A surface rich in lysine poses a mixed chemical problem: each side chain offers a positive tip for pairing with acids and a flexible hydrocarbon stem for nonpolar contact. The site considered here, on an ACT domain-containing protein from an Omnitrophica bacterium, spreads such residues over a helix, a short loop and a strand. The binder is a nanobody (VHH).

Target sequence: MAKCSKGKELIITTENKVGMLAEVTSAITGQGVNISAVCAYSMEGNAIFMLLTSDDKKAKSAAASKGWKVEESDVVVVELADKIGAVKEIADKLKAKGVNLHYIYGTTCTCSPDCASRLVLKAEDSDALVSALK

Starting design: EVQLVESGGGLVQAGGSLRLSCVASGITISNKIMAWYRQPPGNERDWVATIFDDETYYADSVKGRFTVSRDNAKNTLYLQMNSLEPEDTATYYCWDNSSDIWGQGTLVTVSS

The predicted pose of the binder on its target:
């Protein structure tokens, strides 16, 4: 049974220059903020960083101090068992309930048997997303 | 609809001061992340200063000379520019982080 909860993600937009991942992560961790998930990509001269952090206000302040655009986004975070078919089970539930995702990304964890991977899911309606995954 | 309208630009001698204003409509600017950028002639747009809540941040090139502030009652963002240098010559733009809307810009020319 997958555990899921509503959460907040930050989306930081910067110039697409070499080393920007290091710059973004250093600015945030320099405020004592942990980053528990990241998805990053480039688009039309920009670099986009989607992040789960331990303190969104401090992370936003870090982005502001560098002149980066920063947005908050409502997401659902799902803890995954490390087993074959865990992601497929989630996908099947969403299909059965007609929930369309805007995006999804995941983390991995191999440090111990008790460590859980997580998925970060975005849909138009976070309540519908949570309901579909019960 | 969100609109940002800058004003206060002009011609000024090196060492002089100007105060730029950015009047916002369609949003309330209190507690938002808002910023000033500038585009020197023939160059890319550069970050100048940001305000978030009561905290302010500055590019190294303007730190100590420029001050960003806002008046929530007038829904207006300000940039006070002191000790102006010819290198400060640019079109200055107001930007709202949440809407990603830019103003039309106001030209500041600093003569030597």
């Amino acid at each position: 049974m997958a555990k899921c909860s509503k959460g907040k993600e930050l989306i930081i937009t910067t110039e697409n220059k070499v080393g920007m991942l290091a710059e973004v992560t250093s600015a945030i961790t320099g405020q004592g903020v942990n980053i528990s998930a990241v998805c990053a990509y480039s688009m039309e001269g920009n670099a986009i960083f989607m992040l789960l952090t331990s303190d969104d206000k401090k992370a936003k302040s870090a982005a502001a101090s560098k002149g980066w655009k920063v947005e908050e986004s409502d997401v659902v975070v799902v803890e995954l068992a490390d087993k074959i078919g865990a992601v497929k089970e989630i996908a099947d539930k969403l299909k059965a309930k007609g929930v369309n995702l805007h995006y999804i990304y995941g983390t991995t964890c191999t440090c111990s048997p008790d460590c859980a991977s997580r998925l970060v899911l975005k849909a138009e309606d976070s309540d519908a997303l949570v309901s579909a995954l019960k | 609809e969100v609109q940002l309208v800058e004003s206060g630009g002009g011609l000024v001698q090196a060492g002089g001061s100007l105060r730029l204003s950015c009047v916002a409509s369609g949003i309330t600017i209190s507690n938002k992340i808002m910023a000033w950028y500038r585009q020197p002639p023939g160059n890319e747009r550069d970050w100048v200063a940001t305000i978030f809540d009561d905290e302010t941040y500055y590019a190294d090139s303007v730190k100590g000379r420029f001050t960003v502030s806002r008046d929530n009652a007038k829904n207006t963002l300000y940039l006070q520019m002191n000790s102006l240098e010819p290198e400060d010559t640019a079109t200055y733009y107001c930007w709202d982080n949440s809407s990603d809307i830019w103003g039309q810009g106001t030209l500041v020319t600093v003569s030597s």

All structures and outcomes are computed rather than measured, so each statement about binding is a prediction from a modelled interface. Residues are numbered sequentially along each chain, without an antibody numbering scheme.

The first candidate, D100->E in CDR3, is expected to be a much weaker binder than the starting design. The aspartate rests against target K69 and forms a salt bridge with it, whereas the glutamate variant cannot be placed reliably. Since the charge is conserved, the extra length may be responsible.

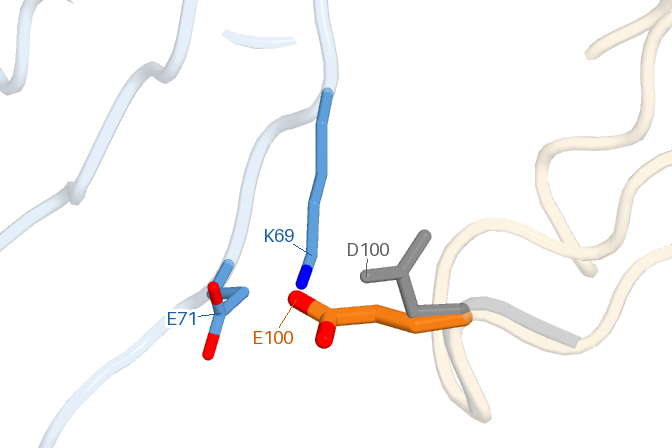
D100->E is overlaid on the earlier pose, with the old side chain in gray, the new in orange and target K69 and E71 in blue. In every panel, a dashed line is a polar contact in that particular model; the text counts only contacts that most of the models share.

In CDR2, Y57->P is expected to reduce affinity sharply. The tyrosine lies against target A64 and S65, and with proline no dependable binding mode emerges. Proline removes the aromatic ring and constrains the backbone, either of which could matter.

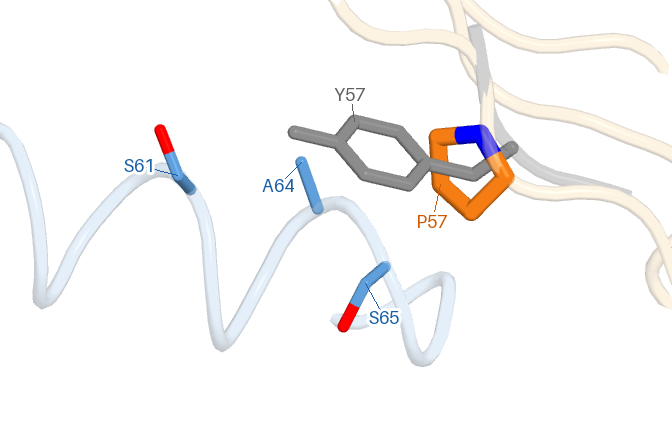
Y57->P is superimposed on the earlier pose beside target S61, A64 and S65.

The CDR2 substitution F52->V is expected to enhance affinity. Phenylalanine contacts target K60 and S61; valine keeps both and adds K57 as the nanobody shifts. Binder Y37 gains hydrogen bonds to the backbone of target A64 and S65, binder T50 exchanges target A64 for S61, and binder W47 loses target K66 and G67. The smaller nonpolar side chain apparently lets the binder settle differently against the helix. This candidate becomes the best design so far.

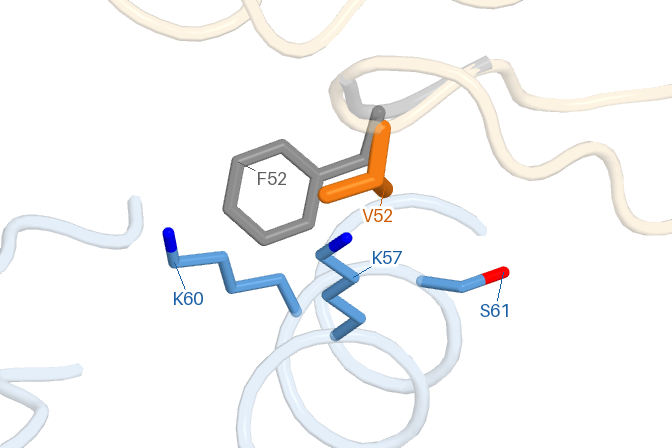
F52->V is shown with the old binder laid onto the new pose, near target K57, K60 and S61.

With N97->R in CDR3, the modelled interface deteriorates greatly. In the shifted pose, the asparagine hydrogen-bonds to the backbone of target W68 and V70 and touches K69. The arginine variant has no reliable placement, plausibly because it is too long for those bonds and brings positive charge near a lysine.

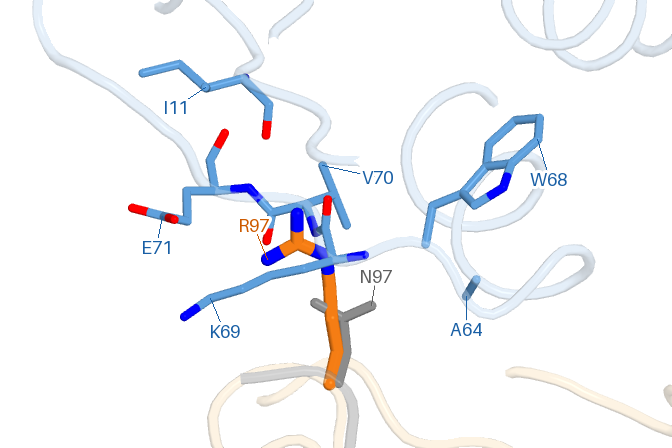
N97->R is overlaid on the earlier pose among target I11, A64, W68, K69, V70 and E71.

T50->P, in CDR2, is expected to hurt considerably. The threonine contacts target S61, but proline leaves the bound arrangement uncertain. Lacking a backbone amide hydrogen, proline may disturb the binder strand that supports this part of the interface.

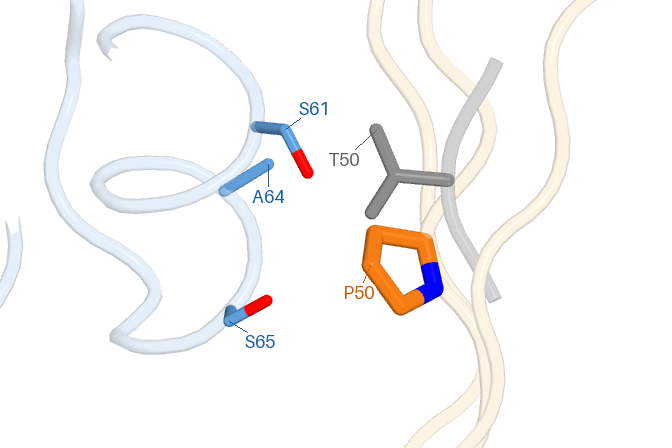
T50->P is shown with target S61, A64 and S65.

The V52->S candidate is expected to be a far weaker binder. Valine touches target K57, K60 and S61, while serine yields no trustworthy complex. A small hydroxyl-bearing side chain is probably a poor substitute for nonpolar surface between two lysine stems.

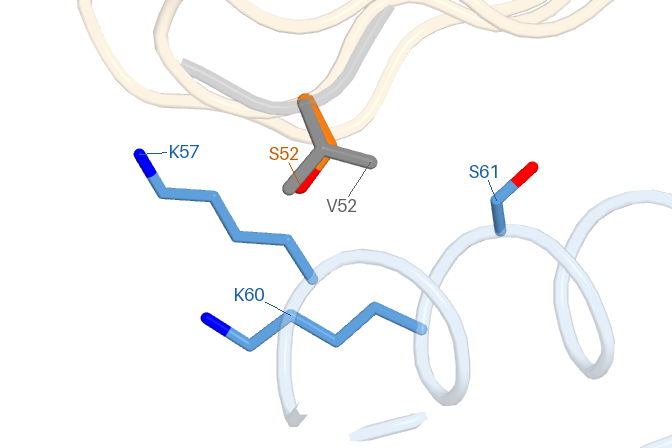
V52->S is laid onto the earlier pose beside target K57, K60 and S61.

N97->D is expected to reduce affinity greatly. The asparagine's bonds to the backbone of target W68 and V70 give way to an unresolved binding mode. Aspartate is similar in size and might seem suited to nearby target K69, but its side chain cannot donate a hydrogen bond, which suggests that the amide donor matters.

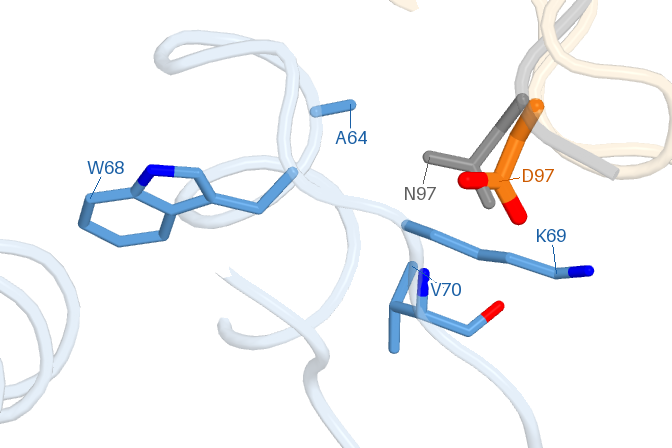
N97->D is superimposed on the earlier pose with target A64, W68, K69 and V70.

The modelled interface deteriorates markedly with N97->A. A methyl group cannot reproduce the asparagine's hydrogen bonds to the target backbone, and the variant finds no convincing position. Excess bulk or charge is therefore unlikely to be the only difficulty here.

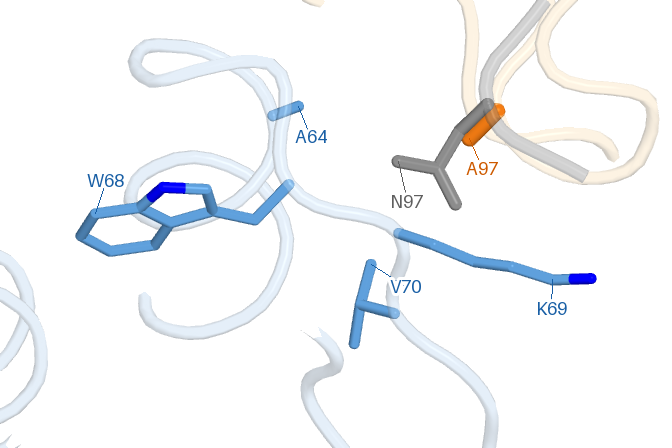
N97->A is overlaid on the earlier pose near target A64, W68, K69 and V70.

Elsewhere in CDR3, W95->D is expected to hurt badly. The tryptophan covers target A64 and G67, where the helix runs into the loop; with aspartate, the complex cannot be modelled with confidence. These small residues probably suit a broad ring, and they offer a carboxylate no positive partner.

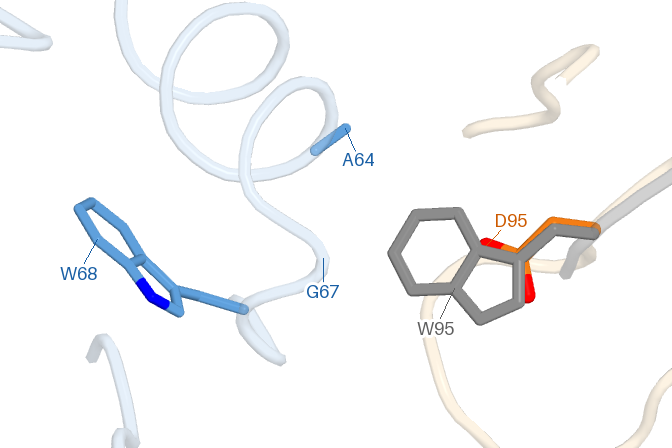
W95->D is laid onto the earlier pose beside target A64, G67 and W68.

V52->I is expected to give a weaker binder. Isoleucine retains target K60 and S61 but loses the valine's contact with K57. Binder T50, D53 and Y57 also lose their packing against target S61, K57 and K58, respectively. One extra carbon seems enough to unsettle the neighbouring CDR2 contacts.

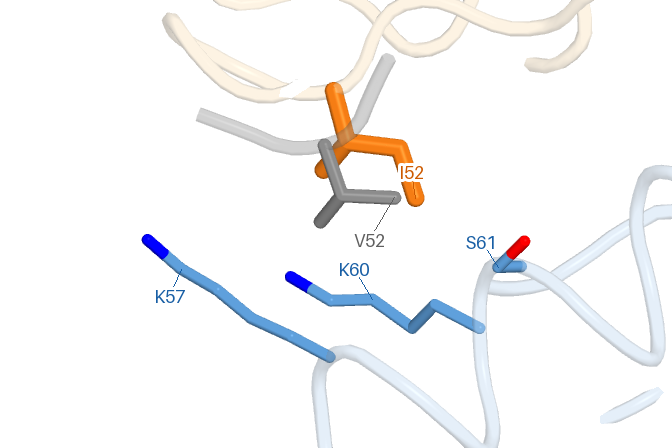
V52->I is shown with target K57, K60 and S61.

The substitution N97->K is expected to reduce affinity severely. Where asparagine engages the backbone of target W68 and V70, lysine gives no well-defined complex. It can donate hydrogen bonds, but its reach and its positive charge beside target K69 probably make it a poor replacement.

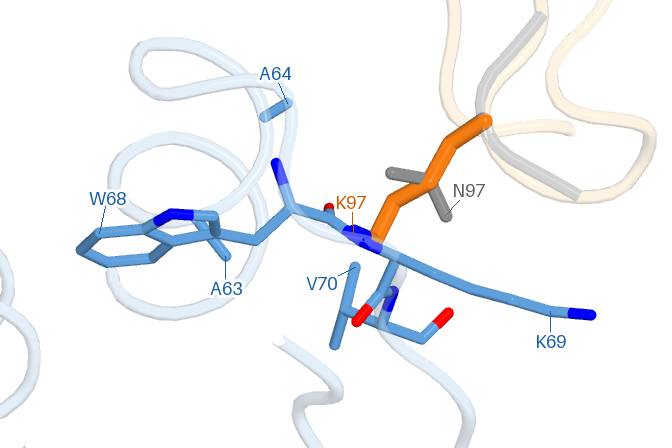
N97->K is superimposed on the earlier pose among target A63, A64, W68, K69 and V70.

D100->Q is expected to help. In the best design so far, the aspartate no longer has a consistent target contact, whereas glutamine lies against target K69; binder T50 meanwhile loses target S61. The longer, neutral side chain may fit along the lysine without needing a salt bridge. Glutamate is similar in length, but it was tried before the pose shifted, so the comparison does not isolate charge. Q100 is carried forward with V52.

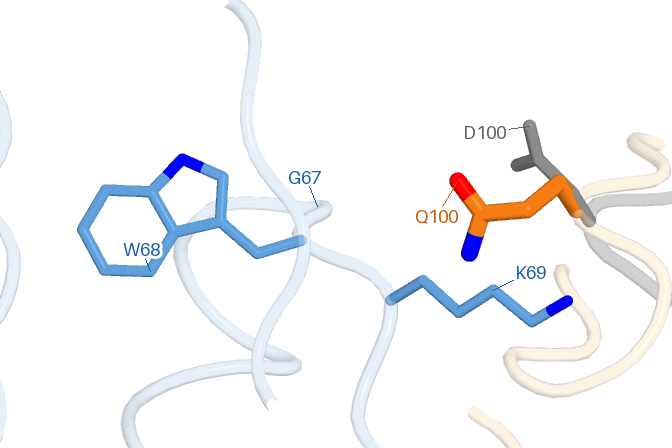
D100->Q is shown beside target G67, W68 and K69.

On this background, N97->V is expected to produce a much weaker binder. Valine touches target A64 and V70, replacing the asparagine's hydrogen bonds to the W68 and V70 backbone and its contact with K69. The backbone of binder S98 also loses a hydrogen bond to target K69, and target S61 gains contact with binder T50 while losing V52. Nonpolar contact apparently cannot compensate for the lost bonds.

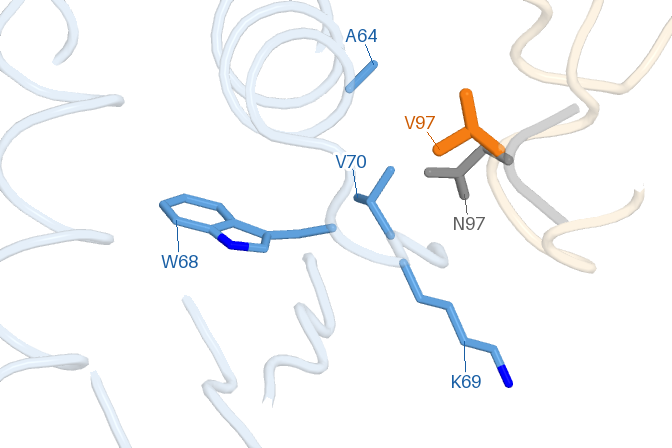
N97->V is shown with target A64, W68, K69 and V70.

With N97->I, the modelled interface deteriorates severely. The isoleucine side chain cannot hydrogen-bond to target W68 or V70, and no credible bound orientation results. Together, the replacements at this position point to a need for a compact, neutral amide.

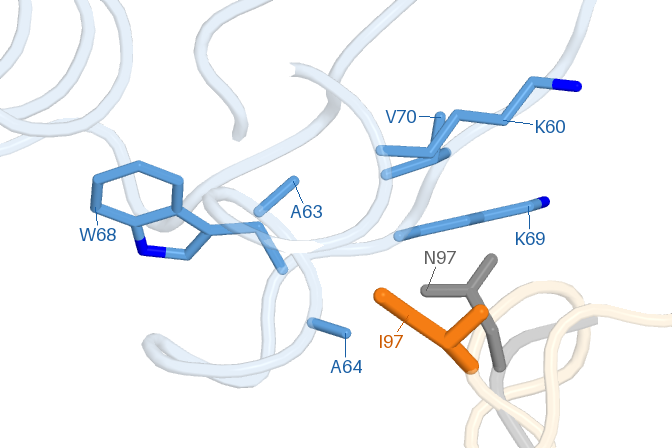
N97->I is shown among target K60, A63, A64, W68, K69 and V70.

V52->D is expected to reduce affinity substantially. Aspartate forms a salt bridge with target K60 in place of the valine's packing against K57, K60 and S61. Binder D53 loses both its packing and its salt bridge with target K57, and binder Y57 loses target K58. The new ion pair seems worth less than the contacts it displaces.

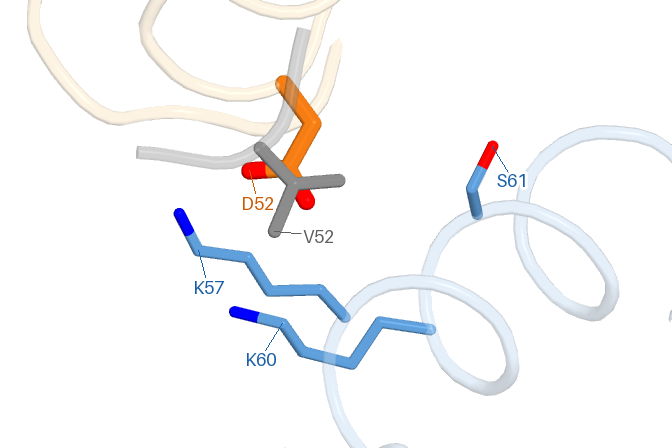
V52->D is shown near target K57, K60 and S61.

The modelled interface improves with T50->I. At this stage the threonine contacts only target A64, while isoleucine spans S61, A64 and S65. The larger nonpolar side chain probably fills the space over these small helix residues, outweighing the loss of the salt bridge between binder D53 and target K57. I50 joins V52 and Q100 in the best design so far.

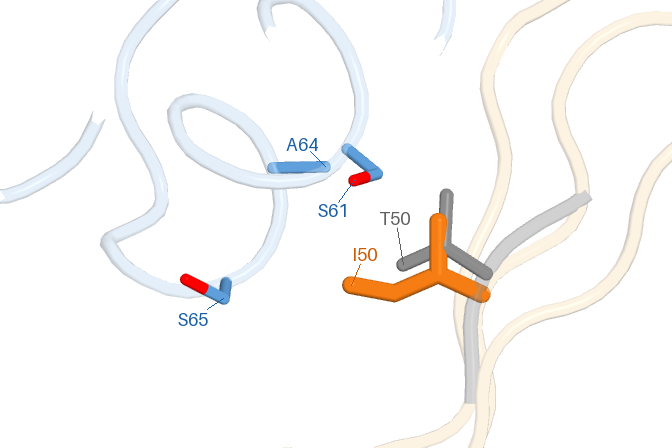
T50->I is shown beside target S61, A64 and S65.

The Y57->L candidate is expected to be a weaker binder. Tyrosine rests on target K58 and S61, whereas leucine only grazes S61. Binder V52 also loses target K57 and S61, and binder D53 loses K57, suggesting that the ring helps hold CDR2 against the helix.

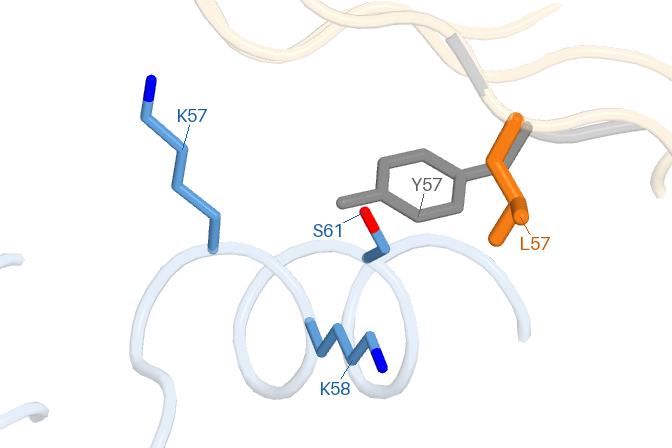
Y57->L is shown with target K57, K58 and S61.

The best design overall combines T50->I, F52->V and D100->Q. Its interface is modelled with confidence, and it is expected to be a much stronger binder than the starting design.

Final design: EVQLVESGGGLVQAGGSLRLSCVASGITISNKIMAWYRQPPGNERDWVAIIVDDETYYADSVKGRFTVSRDNAKNTLYLQMNSLEPEDTATYYCWDNSSQIWGQGTLVTVSS

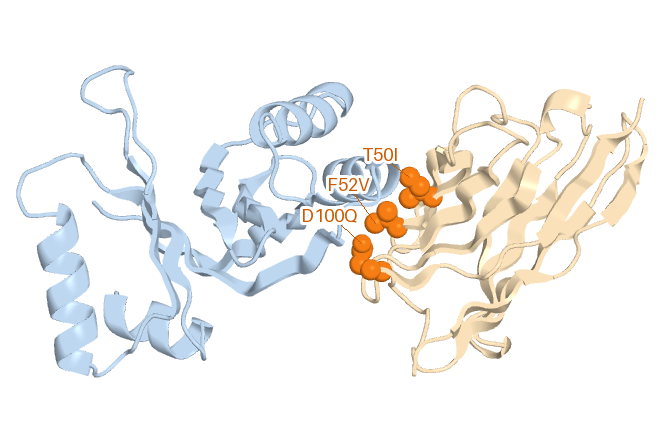
The final complex shows the target in pale blue and the binder in pale orange, with side chains that differ from the start as orange spheres.

Against the target helix, the predictions favor closely fitted nonpolar side chains in CDR2: isoleucine at binder position 50 over target S61, A64 and S65, and valine at 52 against target K57, K60 and S61. They also favor keeping the binder's aromatic Y57 against target K58 and S61, and its W95 over target A64 and G67. Along the loop and strand, they favor asparagine at binder position 97 for bonding to the backbone of target W68 and V70, and glutamine at 100 against target K69.

Other contacts in the final model are untested by substitution. Binder Y37 bonds to the backbone of target A64 and G67, binder I33, W47 and D53 touch target K60, S65 and K57, respectively, and binder D54 and E55 form salt bridges with target K57.

In the binder, the predictions disfavor proline at 50 or 57, larger or polar replacements for V52, loss of the rings at 57 and 95, and every replacement tried for N97. Despite the target's many lysines, none of the acidic substitutions is expected to help: the predictions favor shape and backbone hydrogen bonding over added negative charge.